Tuning a minibinder against a transposase zinc-ribbon protein

The target is a transposase zinc-ribbon domain-containing protein from Roseobacteraceae, possibly just one domain of the full protein. Its binding site is mostly loops, with a small hydrophobic patch among many charged side chains.

Target sequence: MPLDGPATISWRLPKKPSLRYLHDMRRHFFNQADERVHWLTLFLTLPAEGIATHFPTEAACEARITEVRWPNGPICPPCLEKNIALPTTRKPFRCRNCNKQFSVTSGTFLHGRRLGLEKFFQLAAEIIEYETRGSSPTGHGIRDTYGIAYATAVRLKKTITDELSSEDGGLLGRCICVCELAIPQDVALGSDDHLQWLQGELQRRRWQSLGFE

Starting minibinder, 93 residues: SIAVMTAYMQLAAAFRAYAADYSYANEFPAAAVDMAAEIRKRAKDPGASDKERKNLRKANKYVSEIYHMADNSTGDDQDIQDLIDKILIELQG

Folding the sequences together gives this model.
């Protein structure tokens, strides 16, 4: 089982100083180096075998979302009740307090979306990869790769990028960034050394993928 | 009610820990779940007045908003702190 740590990037980083009380601070970076650190950390914690191999089915994606959202058992989204009738093959979760039915995506931006969870995970990983290079996939590229309408591709790109820009990578980042980084203790988190270490780790992996040892 | 106020103090403390270190990411939403449970328990108590029950419903709305923000990584720390403050106002009547 991949390590499912509670957060992939943020528990090793000090909280950034808040110079102002603004809603966007969680989704905007303090400076360019902080943004580089963010995207590299997400990228380097993605599964090495690739998302499609690591999460090969809708059921695997659902199980991962369950692990991330509900490590201590399912929670009713509207009433926060823990007394939940577990799903069967044909029945969803059901809250024994309010009697409402729900799924692993209820109460998240993933709820009610026709794009499958596998494609959400794959698109999130693709956005992370592009962001390490300072770019993003085009709406046309997303449309063609995932077989969705262009307007939907543009909206999903923005929504998922905003999600992944959260300090903890958001729900999708928490789900797919399953690996840990062994950052040396003498590397001060948030420093130039932190960015340099991440850039070195990226280069080491590129050498390994090309067969150099 | 002492039990509800205790759960409130635990939620506020869990938030401070979470805001300082994301490794507490499971404890903070769990404290919101625990507070919702204590609110439900108090709201069913025959000793609770109609005014207290109304205040508890408002408090529980804010608890649910806090949980949703943590669960979806939305809202900044000040948004969550503002909701925590609103809960205390409702609990004090």
């Amino acid at each position: 089982m991949p390590l499912d740590g509670p957060a992939t990037i943020s528990w090793r980083l000090p909280k950034k100083p808040s110079l102002r009380y603004l809603h966007d601070m969680r989704r905007h970076f303090f400076n360019q180096a902080d943004e580089r650190v963010h995207w590299l950390t997400l990228f380097l914690t993605l599964p090495a075998e690739g998302i499609a191999t690591h999460f090969p089915t809708e059921a695997a994606c659902e199980a991962r979302i369950t692990e991330v959202r509900w490590p201590n058992g399912p929670i009713c989204p509207p009433c926060l009740e823990k007394n939940i009738a577990l799903p069967t093959t044909r029945k969803p979760f059901r809250c024994r307090n309010c009697n409402k039915q729900f799924s692993v995506t209820s109460g998240t931006f993933l709820h009610g979306r026709r794009l499958g969870l596998e494609k959400f995970f794959q698109l999130a990983a693709e956005i992370i990869e592009y962001e390490t290079r300072g770019s993003s996939p085009t709406g046309h590229g997303i449309r063609d790769t995932y077989g969705i309408a262009y307007a939907t591709a543009v909206r999903l790109k923005k929504t998922i990028t905003d999600e992944l820009s959260s300090e903890d990578g958001g729900l999708l980042g928490r789900c797919i960034c399953v690996c840990e980084l062994a950052i040396p203790q003498d590397v001060a988190l948030g420093s130039d050394d932190h960015l340099q270490w991440l850039q070195g780790e990226l280069q080491r992996r590129r050498w390994q993928s090309l067969g150099f040892e | 009610s002492i039990a509800v106020m205790t759960a409130y103090m635990q939620l506020a403390a869990a938030f401070r820990a979470y805001a300082a270190d994301y490794s507490y990411a499971n404890e903070f939403p769990a404290a919101a779940v625990d507070m919702a449970a204590e609110i439900r328990k108090r709201a069913k108590d025959p000793g609770a007045s109609d005014k207290e029950r109304k205040n508890l419903r408002k408090a529980n709305k804010y608890v649910s908003e806090i949980y949703h923000m943590a669960d979806n990584s939305t809202g900044d720390d000040q948004d969550i702190q503002d909701l925590i403050d609103k809960i205390l106002i409702e609990l004090q009547g």

Every structure and binding effect here is computed rather than measured.

At the start, binder V33 and A36 on helix 2 and Y67 on helix 3 cover the target's hydrophobic I75 and L80. Salt bridges join binder D34 to target K82, R40 to E81, D71 to R69 and D77 to K15. From the binder's loops, Y22 hydrogen bonds to target E167, and S73 to target S166, D168 and R174. Each design is made from, and compared with, the best so far, which we call the incumbent.

The A36E substitution sharply reduces predicted affinity for the target. Binder A36 rests against target L80, and with glutamate there the model finds no reliable binding pose. A larger, charged side chain probably fits badly against the leucine and is costly to pull out of water.

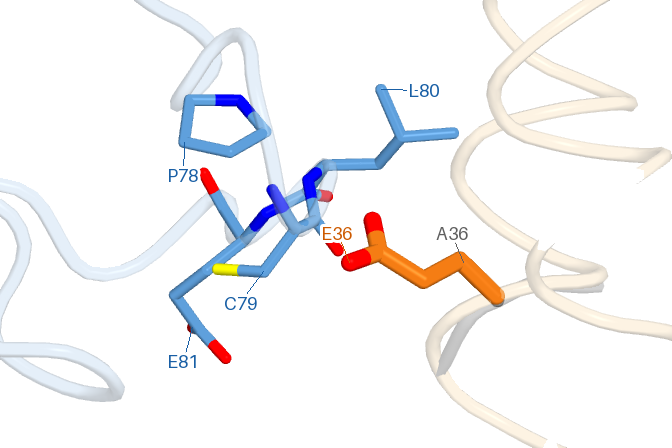
A36E laid onto the earlier pose, with the old side chain gray, the new one orange and target P78, C79, L80 and E81 blue. In every panel, a dashed line is a polar contact in that particular model; the text follows the consensus of the predictions, so the two can differ.

Here's the takeaway for A20W/H68N: predicted binding deteriorates. On binder helix 1, tryptophan only grazes target K15, as alanine does, while position 68 on helix 3 trades a faint contact with target G107 for one with P77. The binder shifts, gaining contacts with target M1 and P78 but losing Y22's hold on target K15 and E167. That loss may outweigh the gains.

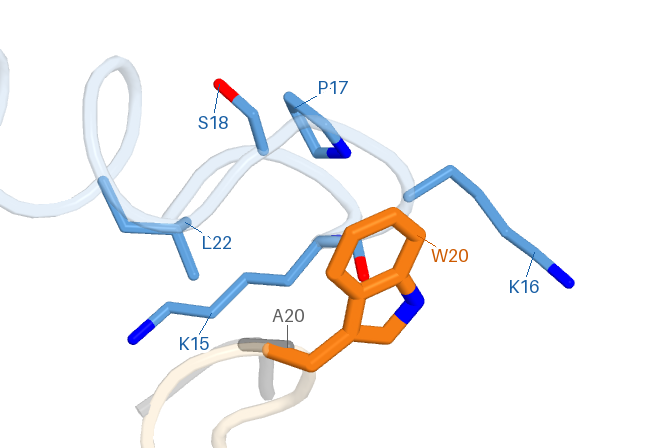
A20W near target K15, K16 and P17, with the old binder laid onto the new pose.

In the model, A36S/S73K appears to compromise binding severely. No dependable pose remains. Serine puts a polar group against target L80, while lysine removes the binder's small loop hydroxyl near target D168 and R174 and brings positive charge toward that arginine. Either change could be responsible.

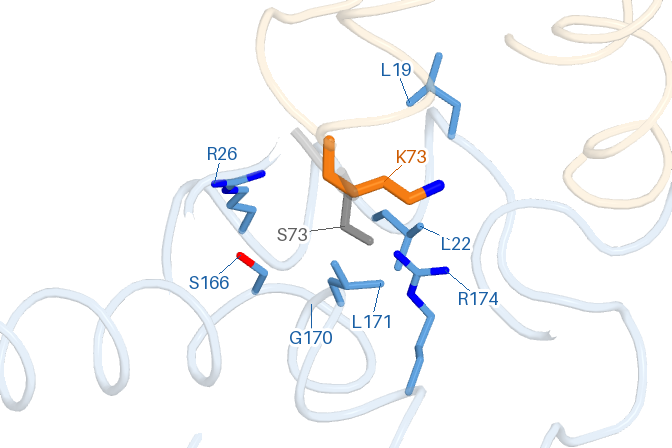
S73K with target S166, G170, L171 and R174.

The V33W/G75W pair greatly lowers computed affinity. Binder V33 fits against target I75 and K82, whereas the binder's loop residue G75 has no lasting contact. The variant cannot be placed with confidence. Tryptophan may be too bulky for the valine's space, or the loop may need glycine's flexibility.

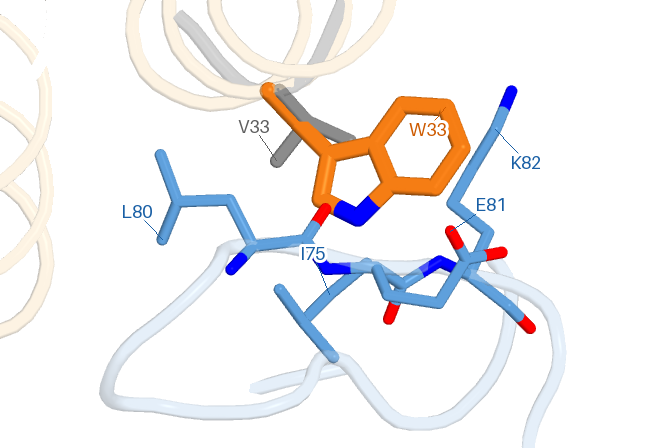
V33W laid onto the earlier pose, beside target I75, L80 and K82.

The takeaway for S64I is that predicted binding improves substantially. Serine on binder helix 3 only skims target P78 and L80, but isoleucine packs against L80. Its branched hydrocarbon likely extends the nonpolar cover that binder A36 and Y67 give this leucine. S64I becomes the incumbent.

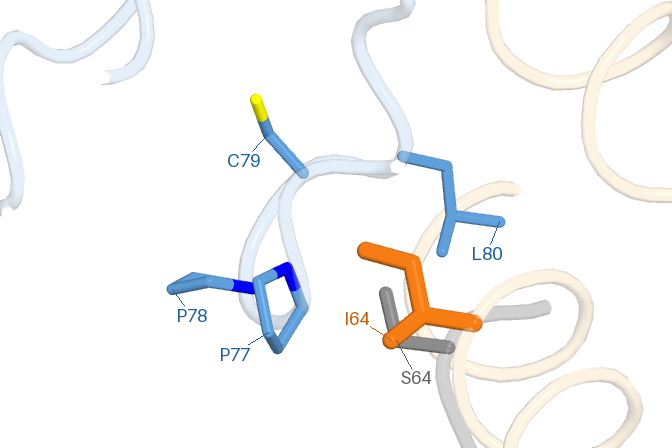
S64I with target P77, P78, C79 and L80.

By the calculations, Y67E/D77L appears to weaken binding drastically. The binder gives up both an aromatic ring lying on target I75 and L80 and a helix 4 carboxylate paired with target K15, and no convincing pose emerges. Charge on a greasy patch and grease beside a charge are both plausible culprits.

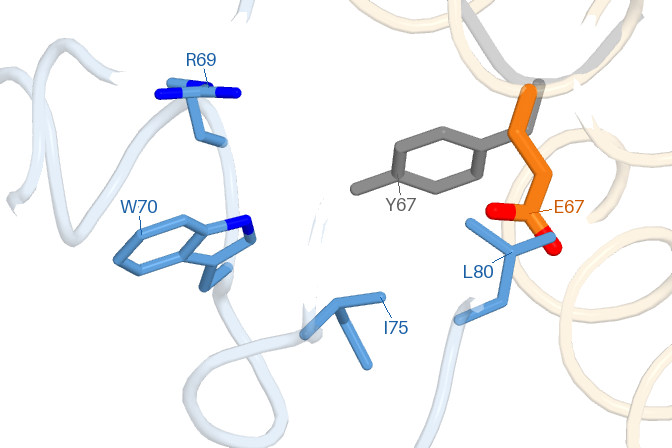
Y67E laid onto the earlier pose, with target R69, W70, I75 and L80.

The A19D/S23W substitutions reduce predicted affinity. In the binder's loop, W23 settles against target L3, where serine only brushes M1. On helix 1, position 19 swaps a marginal contact with target K15 for equally marginal ones with S10 and R12. The pose moves, but the contacts do not clearly explain the decline.

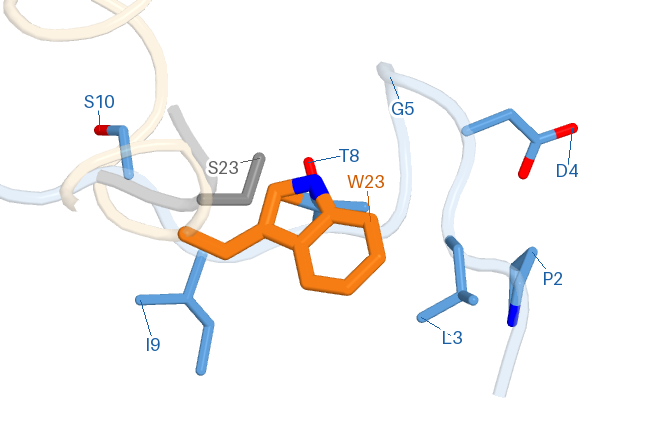
S23W with target P2, L3, D4 and S10.

For A25R/D76T, the takeaway is better modelled binding. Neither original residue has a steady partner on the target, nor does T76 in the binder's loop. R25 reaches from helix 2 to lie against target R174. Arginines can stack despite their like charges, especially with an acid such as target D168 nearby, though removing the charge at binder position 76 could matter too. Both mutations join S64I in the incumbent.

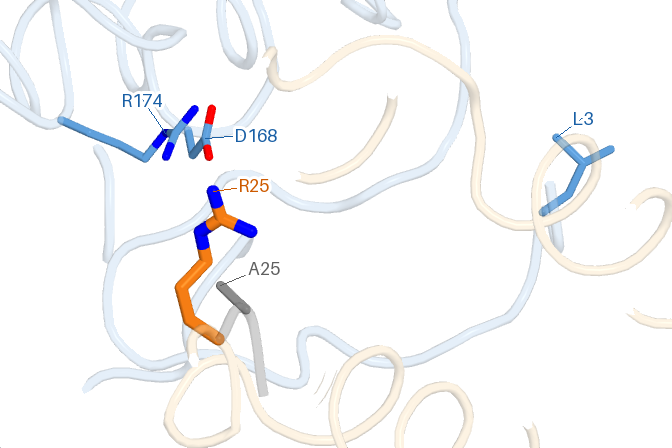
A25R with target L3, D168 and R174.

According to the model, Y22F/P29K appears to boost binding. In the incumbent, binder Y22 lies against target R12 and D168 and hydrogen bonds to the latter. Phenylalanine forgoes that bond and nestles among target K15, E167 and D168. On helix 2, K29 hydrogen bonds to the backbone of target R69, where proline has no stable contact, and binder D71 gains packing against R69. Replacing proline may also steady the helix. The credit cannot be divided, and both mutations carry forward.

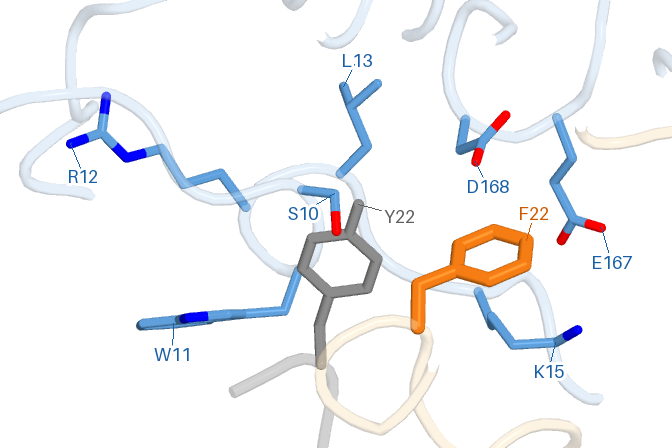
Y22F with target R12, K15, E167 and D168.

The D21E/V63M pair is about neutral for predicted affinity. Methionine on binder helix 3 makes fuller contact with target L80 than valine does, while loop position 21 stays peripheral. The binder's backbone gains hydrogen bonds to target S10 and R12, but F22 leaves target K15. These changes may cancel, and the incumbent stays.

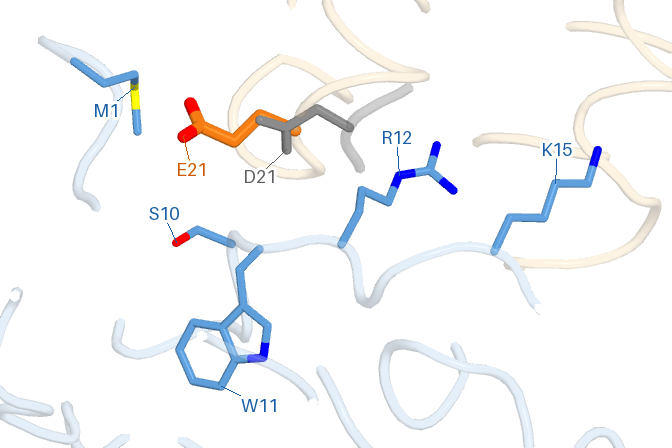
D21E with target S10, R12 and K15.

Here's the takeaway for Y18L/F22Y: computed binding holds steady. Position 18 on binder helix 1 loses a faint contact with target K15. The pose shifts, Y22 keeps only target E167, and binder D77 loses its salt bridge. Tolerance of tyrosine hints that P29K matters more in the earlier pair, although Y18L clouds the comparison. Neither Y18L nor F22Y is kept.

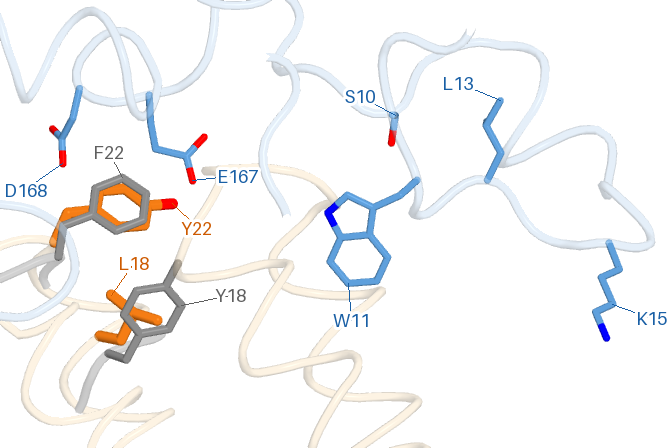
Y18L/F22Y with target K15, E167 and D168.

The F22R/A43L substitutions leave expected affinity roughly unchanged. Binder R22 exchanges the ring's broader packing for contact and a salt bridge with target E167, while position 43 on helix 2 remains off the interface. As the binder moves, its S73 loses the bond to target S166 and its D77 parts from target K15, perhaps offsetting the new charge pair. The incumbent stands.

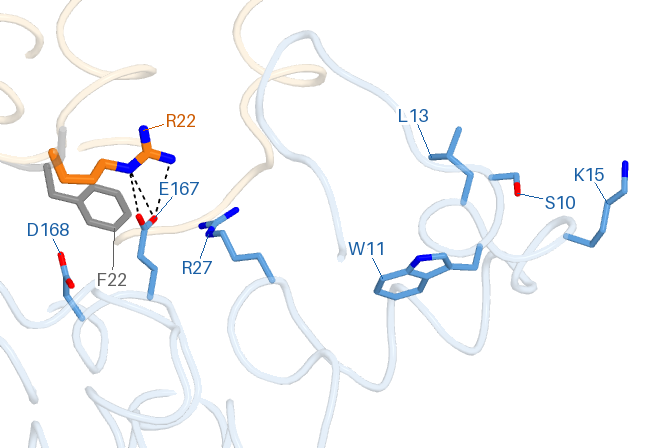
F22R with target K15, E167 and D168.

With F22H/T76L, the upshot is that predicted binding stays level. Binder H22 hydrogen bonds to target E167 but lacks phenylalanine's contacts with K15 and D168, and L76 drops threonine's slight touch on target Y21. In the shifted pose, binder S73 loses its bonds to target S166 and D168, and D77 its salt bridge. The contacts do not explain why this costs so little. The pair is not retained.

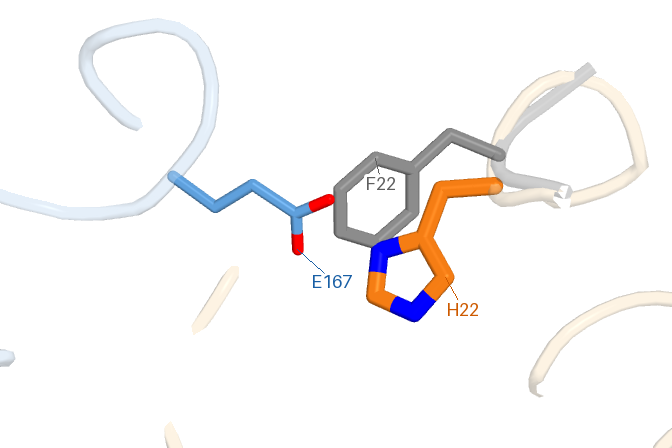
F22H beside target E167, with the old binder laid onto the new pose.

In the predictions, A19T/K44Y appears to be neutral. The backbone of binder A19 hydrogen bonds to target K15 in the incumbent, and the variant loses both that bond and F22's contact with the lysine. Position 44 on helix 2 hardly reaches target N97 either way. Those K15 contacts seem dispensable, and the incumbent is unchanged.

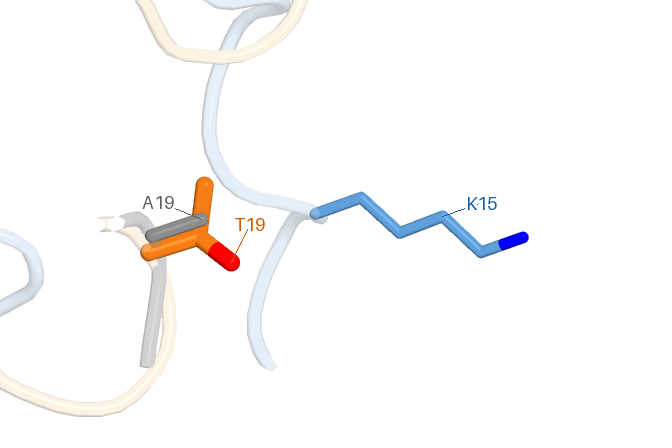
A19T beside target K15.

The D21W/V63L substitutions make little difference to modelled affinity. Binder D21 only grazes target K15, whereas tryptophan leans on K16 and P17. L63, like valine, scarcely meets target L80. The binder repositions, picking up target H23, D24 and R26 while its F22 and D77 let go of target K15. It looks like an even trade, and neither mutation carries forward.

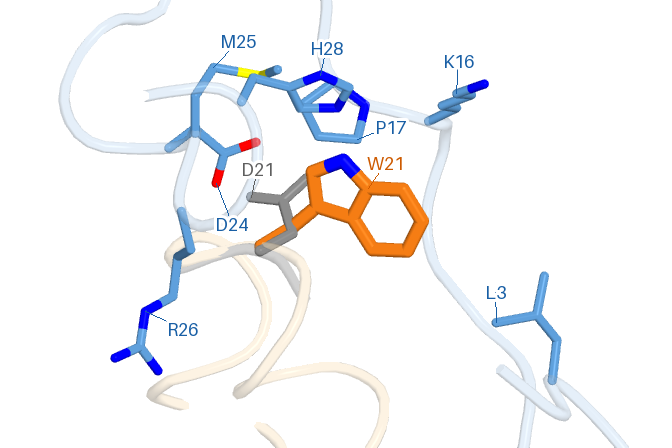
D21W near target K16, P17, D24 and R26, with the old binder laid onto the new pose.

The V33M/R40Y pair cuts predicted affinity steeply. Binder R40 forms a salt bridge with target E81 and a hydrogen bond to the C79 backbone, a combination uncharged tyrosine cannot reproduce. Methionine may also crowd the space valine fills against target I75 and K82. The model yields no trustworthy pose, so the cause stays uncertain.

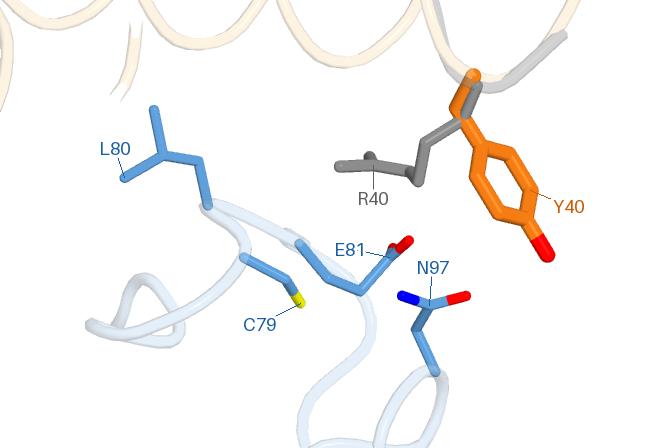
R40Y laid onto the earlier pose, with target C79, L80, E81 and N97.

The best design overall is Y22F/A25R/P29K/S64I/D76T, which has a confidently modelled interface and is predicted to bind far better than the start.

Final sequence: SIAVMTAYMQLAAAFRAYAADFSYRNEFKAAAVDMAAEIRKRAKDPGASDKERKNLRKANKYVIEIYHMADNSTGTDQDIQDLIDKILIELQG

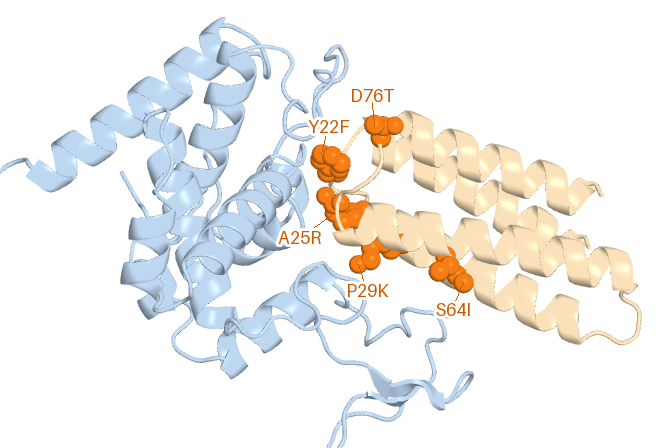
The final complex, with the target pale blue, the binder pale orange and side chains that differ from the start as orange spheres.

So what does this target want? The predictions favor close hydrophobic cover over target I75 and L80, using compact V33 and A36, aromatic Y67 and isoleucine at binder position 64. The evidence is cleanest at positions 36 and 64, each changed alone. Around that patch, they favor keeping binder R40 opposite target E81, D71 opposite R69, and small, polar S73 by target D168 and R174. Long, basic side chains at binder positions 25 and 29 also feature, reaching target D168 and the R69 backbone respectively, though each arrives with a second mutation.

The binder's edge near target K15 looks more forgiving, with phenylalanine, tyrosine, arginine and histidine at position 22 all appearing in comparable designs. The predictions argue against charge at position 36 and, less directly, against polar replacements at 36 or 67, extra bulk at 33 and the loss of R40 or S73. Tryptophans added around the rim bring no predicted gain in the combinations tried.